User: The binder covers a patch of strands and neighbouring loops on a bacterial cupin type-2 domain-containing protein. It is a nanobody, numbered sequentially along the chain.

Target: MEPVNIENLKQFSKEGFRPNIIYMGTRFKIPLICMEDGQFIPPHPSAAGIFYVVEGTAEFTIVGEVKEVGAGSIVIASHGTERGIKAKGRLVVIAFHIT

Starting nanobody: QVKLEESGGGLVQAGGSLRLSCAASERSLVDKIWAWFRQAPGAEREFVAVINGGTGITYYADSVKGRFTISRDNAKVTVYLQMNNLKREDTAVYFCAVKLPPGYHYKEEAYDYWGQGTQVTVSS

The two are predicted to dock like this:
Amino acid sequence: MEPVNIENLKQFSKEGFRPNIIYMGTRFKIPLICMEDGQFIPPHPSAAGIFYVVEGTAEFTIVGEVKEVGAGSIVIASHGTERGIKAKGRLVVIAFHIT
Amino acid sequence: QVKLEESGGGLVQAGGSLRLSCAASERSLVDKIWAWFRQAPGAEREFVAVINGGTGITYYADSVKGRFTISRDNAKVTVYLQMNNLKREDTAVYFCAVKLPPGYHYKEEAYDYWGQGTQVTVSS
Repeated sequence: MEPVNIENLKQFSKEGFRPNIIYMGTRFKIPLICMEDGQFIPPHPSAAGIFYVVEGTAEFTIVGEVKEVGAGSIVIASHGTERGIKAKGRLVVIAFHIT
Repeated sequence: QVKLEESGGGLVQAGGSLRLSCAASERSLVDKIWAWFRQAPGAEREFVAVINGGTGITYYADSVKGRFTISRDNAKVTVYLQMNNLKREDTAVYFCAVKLPPGYHYKEEAYDYWGQGTQVTVSS
């Protein structure tokens, strides 16, 4: 599988947030999440996820607990736990969802 | 011409409840992003709650979590805000807003249509 450089895959939209799925497999997927200031994903249950903040500041909500984190941070949500992401300024997060 | 009409505001004692309604004139808004904002005297307008009219998924500001519930009635093109255990700091003019583009947003600048507001006053 060829290496992927996420710098060329960043996609932002003021009209509506849409993750760029850079890999989709049967065992895991890798969405690249690019959000403008004020956009957010409400807390929701999902597969186990590992989130790396590439750029900007995020407010993560994990099972009702709110954490503000910046670039270089790793956030982990266990399978079935609620997780949400709120952009504080322009935000880039790469996620690894284990199915 | 899109119109949003809030109702249900009034005077209530601390610990009491109120239910706000927001009806839209256009059925095309039923599946859009609906939010409540509020503005206390001398303060900036602040986010309270949001619902996706299509999915029913909601989100709340921390200051109202567990006390307020946003809901919808798509047949009536109406969104509600049930406010329980009201506190003095909940006193404000409450505004209904609709955002046409998809995706959740907590800032007022992203919203396209606004009601005129309904006053909620909490006394003790």

How do they meet?

Reply: The nanobody's CDR3 runs along target residues D37 to F40 and reaches the loop around E15, while CDR2 lies near target P42, P43 and K86. All structures and binding effects here come from computational prediction rather than experiment. Each design is built on, and compared with, the best so far: the baseline.

User: Assess whether I57->L, Y104->F and Y106->L together damage binding.

Reply: They do; predicted binding suffers badly. In the baseline, CDR2's I57 touches target P42, while CDR3's Y104 and Y106 form backbone hydrogen bonds with target F40 and G38, respectively. The variant has no reliable placement, and no single mutation can be blamed.

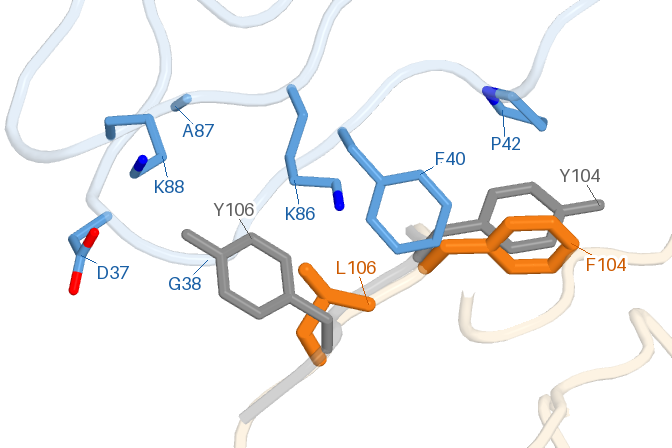
Y106->L and Y104->F near target G38, F40, P42 and K86, with old side chains gray, new ones orange and target residues blue. Here and below, any dashes link polar atoms that lie close in one sampled model; the discussion ignores those that don't recur across predictions.

User: Is Y104->I alone predicted to strengthen or weaken binding?

Reply: To weaken it greatly. The tyrosine rests against target F40 and P42, whereas the isoleucine variant cannot be placed with confidence. A branched side chain probably fits that surface less well than a flat ring.

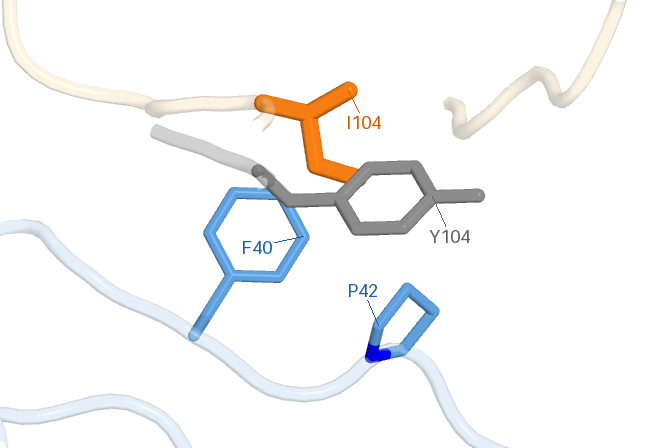
Y104->I beside target F40 and P42.

User: I need a binder at least as good as the baseline. Does Y59->F clear that bar?

Reply: No, it is predicted to fall short. This CDR2 ring still contacts target F40, P43 and K86, but removing the hydroxyl removes its hydrogen bond to K86. That plausibly explains the loss, despite a new contact between binder K107 and target G38.

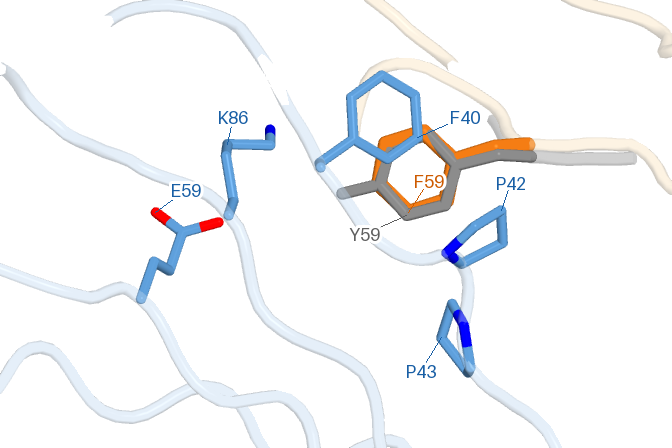
Y59->F near target F40, P43 and K86.

User: Say whether Y104->H raises binding.

Reply: It doesn't; it lowers predicted binding sharply, leaving no dependable bound structure. Histidine is aromatic, but its smaller, more polar ring may cover target F40 and P42 poorly.

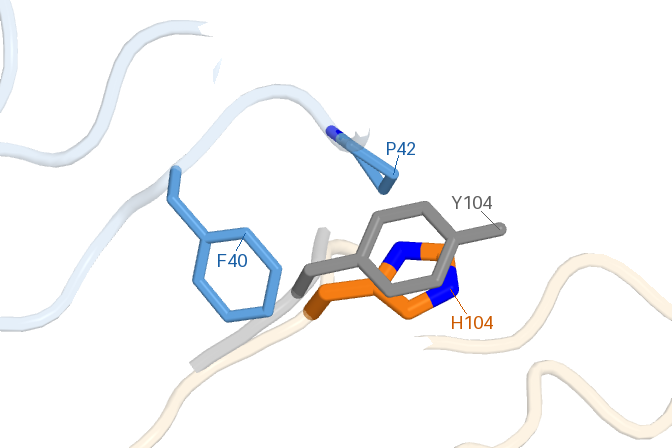
Y104->H next to target F40 and P42.

User: Real talk, is Y104->N bad news for binding?

Reply: Yes, predicted binding suffers severely, and the nanobody's position becomes uncertain. Asparagine could still offer the backbone hydrogen bond to target F40, which suggests that the tyrosine side chain itself matters.

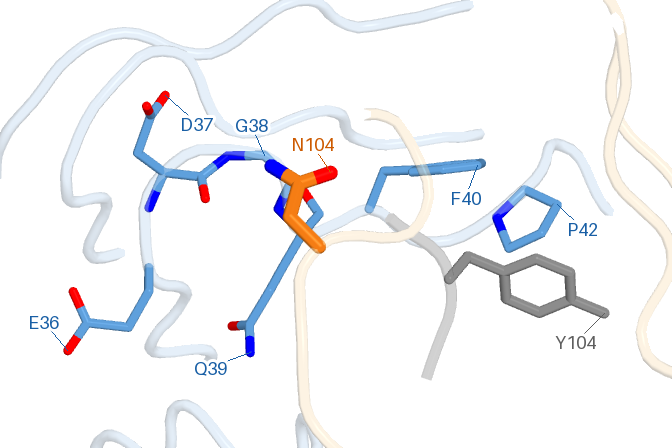
Y104->N overlaid on the baseline pose, near target Q39, F40 and P42.

User: What is the net effect of K107->E on binding?

Reply: A large predicted loss. This CDR3 lysine forms a salt bridge with target D37. Glutamate would bring negative charges together, a likely reason no convincing complex emerges.

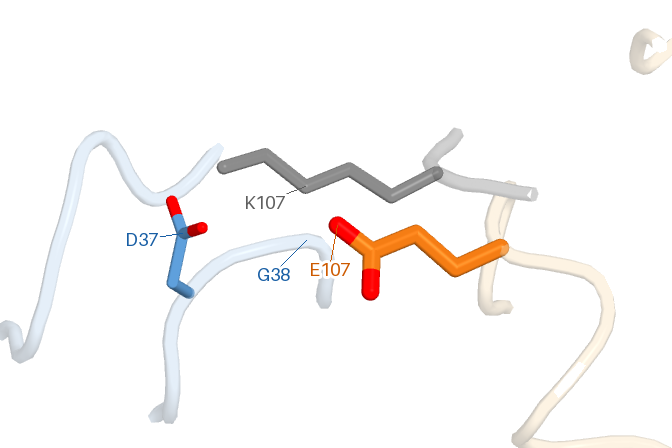
K107->E beside target D37 and G38.

User: Assess whether P101->T, Y104->H and K107->R together damage binding.

Reply: They do; computed binding drops steeply, with no trustworthy pose. CDR3's P101 normally touches target E15, and arginine keeps the positive charge facing target D37. Since Y104->H is already very harmful alone, this design says little about the other mutations.

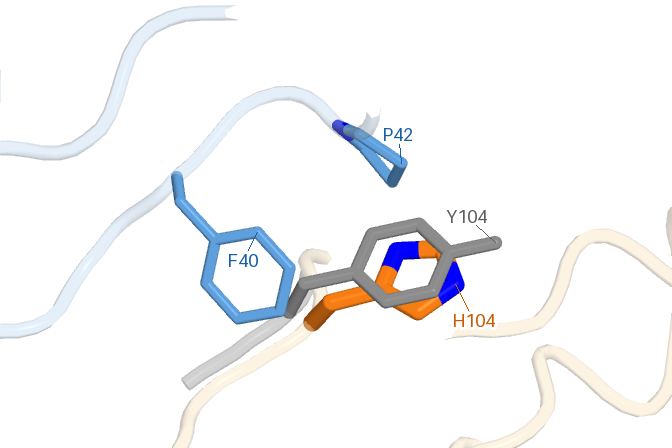
Y104->H with target F40 and P42.

User: Is Y106->I predicted to strengthen or weaken binding?

Reply: To weaken it considerably. Besides its backbone bond to target G38, the tyrosine lies against target F40 and K86 and hydrogen-bonds to the backbone of A87. The variant finds no clear pose, perhaps because isoleucine offers neither that reach nor a polar group.

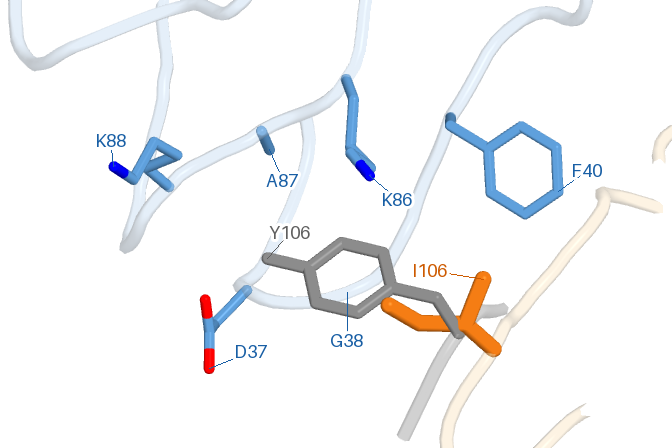
Y106->I among target G38, F40, K86 and A87.

User: I need to match or beat the baseline. Does combining Y59->T, K99->A and Y104->N clear that bar?

Reply: No, it is predicted to fall far short, and its placement is unresolved. It removes the rings that meet target F40, plus a CDR3 lysine that only grazes target E15. Y104->N could account for the loss by itself.

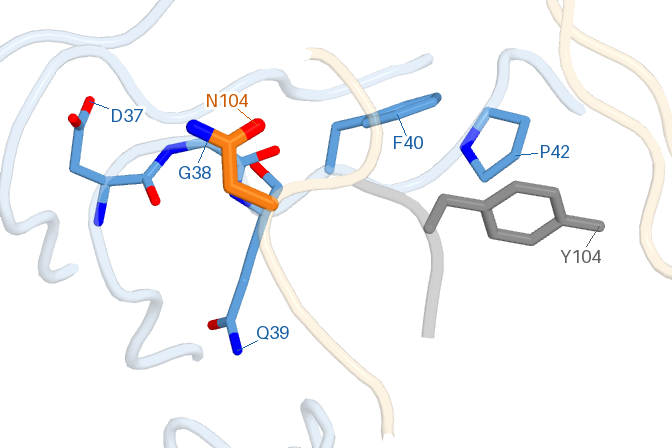
Y104->N superimposed on the baseline pose, beside target Q39, F40 and P42.

User: Say whether P101->G, H105->T and Y106->D together raise binding.

Reply: They do in the prediction, and this becomes the baseline. Binder D106 gives up tyrosine's contacts with target F40 and A87, but keeps the backbone bond to G38 and forms a salt bridge with K86. Binder Y59 meanwhile loses contact with that lysine. T105 retains histidine's contact with target Q39, but not those with D37 and G38, and G101 only brushes target E15.

Nearby, binder K99 and P102 gain hydrogen bonds to the backbones of target E15 and F17, respectively. Charge pairing and a resettled CDR3 may both help, but no mutation can be credited individually.

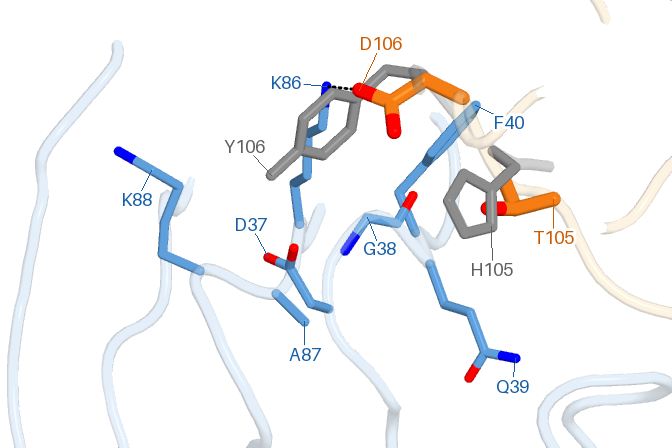
Y106->D and H105->T near target G38, Q39, F40 and K86.

User: Real talk, is Y104->L bad news for this baseline?

Reply: Yes, predicted binding falls heavily, with no credible docked arrangement. Leucine is hydrophobic, but that apparently cannot replace the tyrosine's broad face against target F40 and P42.

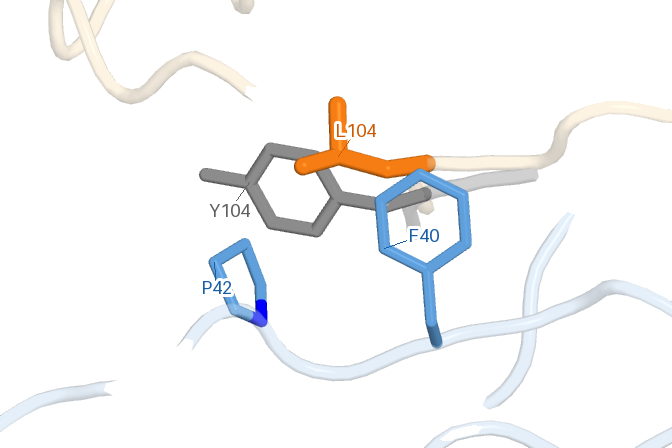
Y104->L alongside target F40 and P42.

User: What is the net effect of G101->S, P102->Y and T105->N?

Reply: A predicted net loss. S101 hydrogen-bonds to the backbone of target E15. Y102 keeps the backbone bond to target F17 and lies against F17 and R18, where proline touches G16 and R18. N105 adds contact with target G38, and binder Y59 regains its bond to target K86. These contacts look favorable and don't explain the decline.

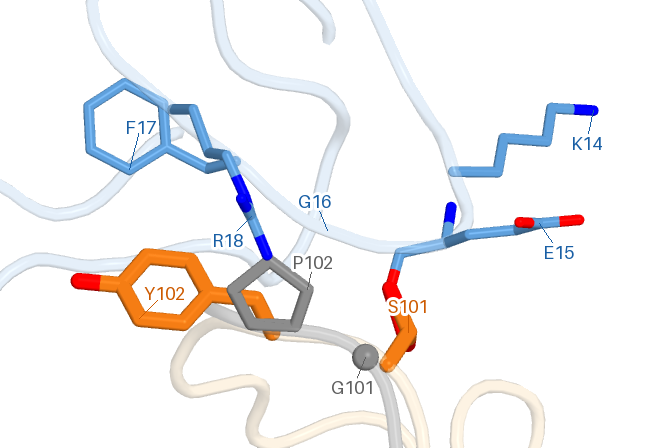
P102->Y and G101->S by target E15, G16, F17 and R18.

User: Assess whether K107->Y damages binding.

Reply: It does; modelled binding suffers greatly, and the pose becomes doubtful. Tyrosine cannot form lysine's salt bridge with target D37. Since a neutral replacement hurts as well as an acidic one, the positive charge itself seems important.

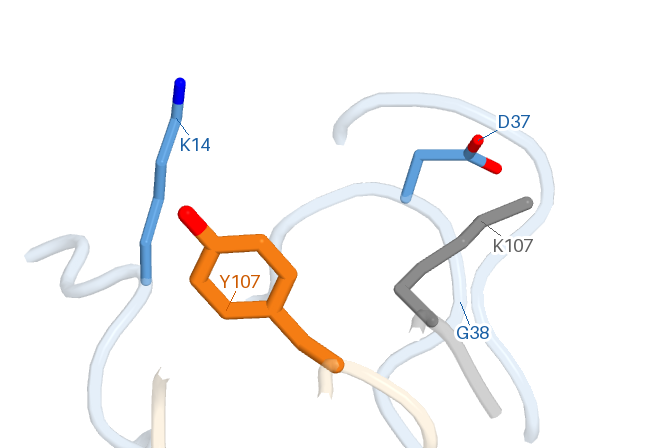
K107->Y near target D37 and G38.

User: Is Y59->R predicted to strengthen or weaken binding?

Reply: To weaken it markedly, with no well-defined complex. The baseline's tyrosine sits against target F40, P42 and P43. A flexible, charged arginine probably suits this nonpolar patch poorly, especially with target K86 nearby.

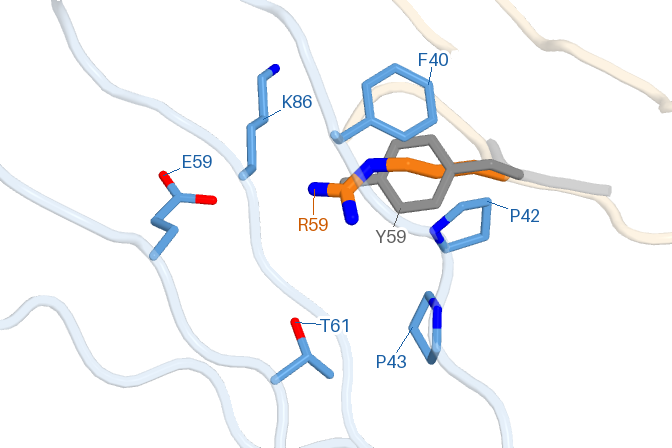
Y59->R near target F40, P42, P43 and K86.

User: I need something no worse than the baseline. Does P102->R with A110->G and D112->N qualify?

Reply: Yes, it is predicted to surpass the baseline, and so replaces it. R102 only skims target E15, G16 and F17, losing proline's backbone bond to F17. Further along CDR3, G110 loses alanine's faint contact with target K14, and position 112 has no lasting target contact before or after. Binder D106 does rest more closely against target K86, but the contacts don't clearly explain the gain or single out a mutation.

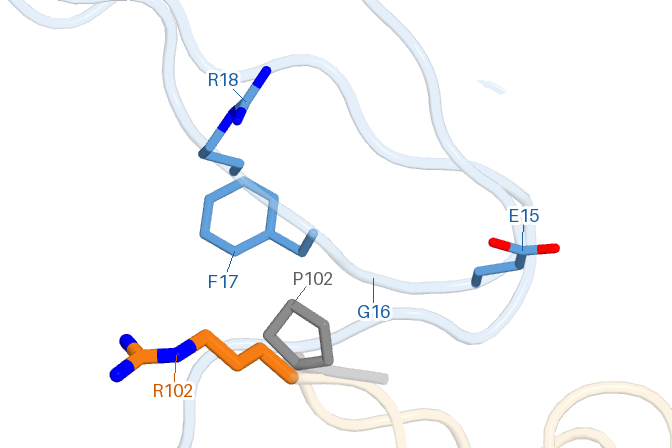
P102->R beside target E15, G16, F17 and R18.

User: Say whether Y59->L raises binding.

Reply: It doesn't; it lowers predicted binding substantially. Leucine still meets target F40, but touches P42 instead of P43. The aromatic ring probably spans this patch better than an aliphatic side chain can.

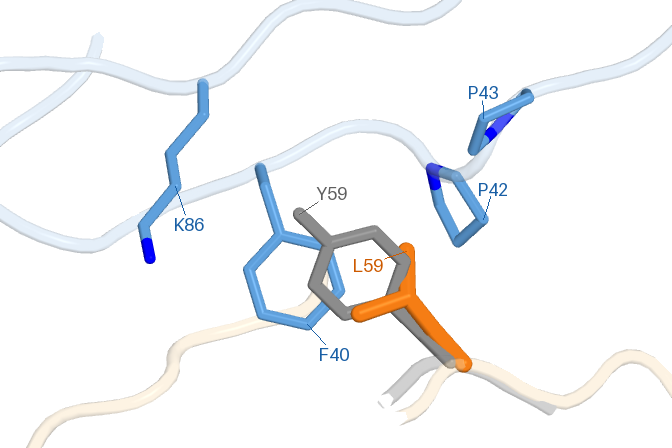
Y59->L with target F40, P42 and P43.

User: Real talk, is K99->N bad news for binding?

Reply: No, good news: predicted binding rises, making this the baseline. Like lysine, asparagine hydrogen-bonds to the backbone of target E15, but it also nestles against that residue. The shorter side chain may fit more snugly. Binder D106 loses its close packing with target K86 while keeping the salt bridge.

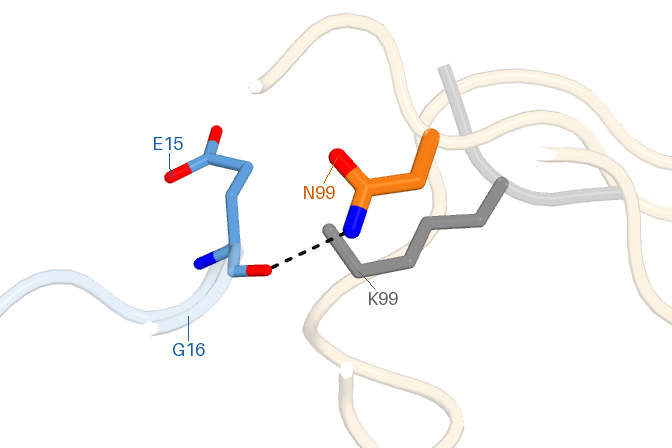
K99->N next to target E15 and G16.

User: What is the net effect of Y59->R, G103->V and Y104->L?

Reply: A large predicted loss, with no settled binding position. The rings contacting target F40 are gone, and both those mutations are very harmful alone in earlier baselines. That obscures any effect of enlarging CDR3's G103, which lightly touches target E15 to F17.

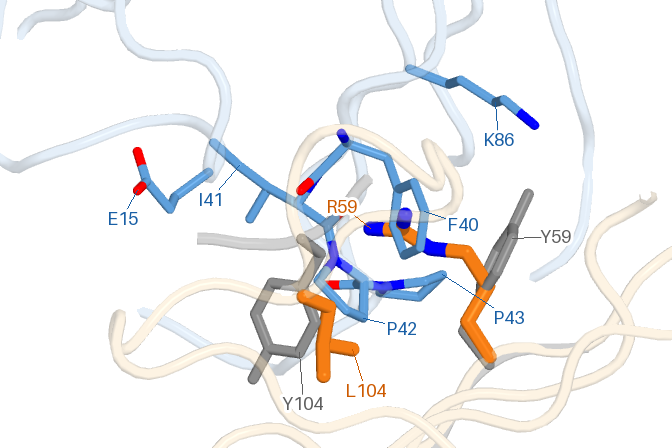
Y104->L and Y59->R laid over the baseline pose, near target F40, P42 and P43.

User: Assess whether I57->V, Y59->N and Y104->P together damage binding.

Reply: They do; predicted binding is far poorer, and the complex is uncertain. All the replaced side chains rest on the target patch formed by F40, P42 and P43. Proline also lacks a backbone NH, which could disrupt position 104's pairing with target F40, though the individual effects cannot be separated.

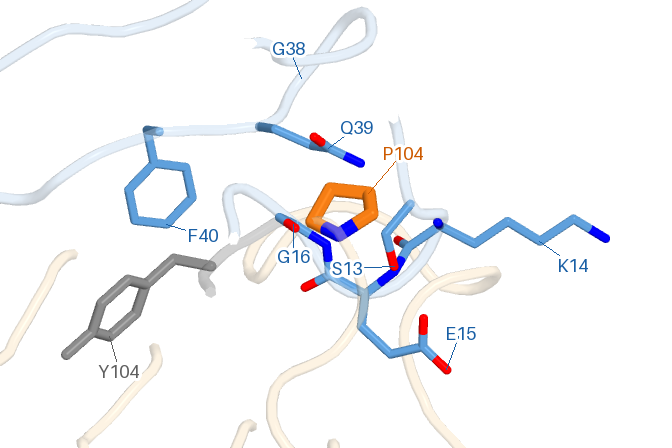
Y104->P placed on the baseline pose, near target G38, Q39 and F40.

User: Which design comes out best?

Reply: The one carrying K99->N, P101->G, P102->R, H105->T, Y106->D, A110->G and D112->N. It is predicted to bind far better than the start, and its interface is modelled with confidence.

Final nanobody: QVKLEESGGGLVQAGGSLRLSCAASERSLVDKIWAWFRQAPGAEREFVAVINGGTGITYYADSVKGRFTISRDNAKVTVYLQMNNLKREDTAVYFCAVNLGRGYTDKEEGYNYWGQGTQVTVSS

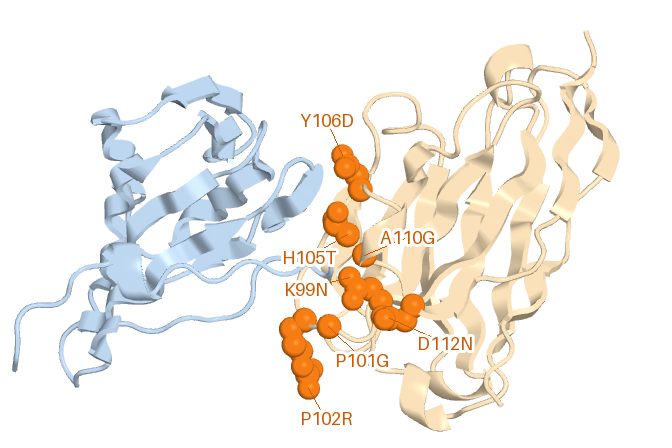
The whole final complex, with the target pale blue, the binder pale orange and side chains that differ from the start as orange spheres.

User: What does this target want from a binder?

Reply: The predictions favor tyrosines at binder positions 59 and 104, covering target F40, P42 and P43, with binder V50 and I57 alongside. The backbones of binder residues 104 and 106 pair with target F40 and G38, while binder T105 rests on Q39.

Around that core, they favor complementary charges: lysine at 107 for target D37, and aspartate at 106 for target K86, although the aspartate's benefit is seen only in combination. At 99, they prefer asparagine to lysine against the backbone of target E15.

They disfavor aliphatic or smaller polar residues at 104, replacing the tyrosine at 59 even with phenylalanine, isoleucine at 106, and removing the positive charge at 107. Extra contacts with the target's E15 to R18 loop do not by themselves ensure better predicted binding.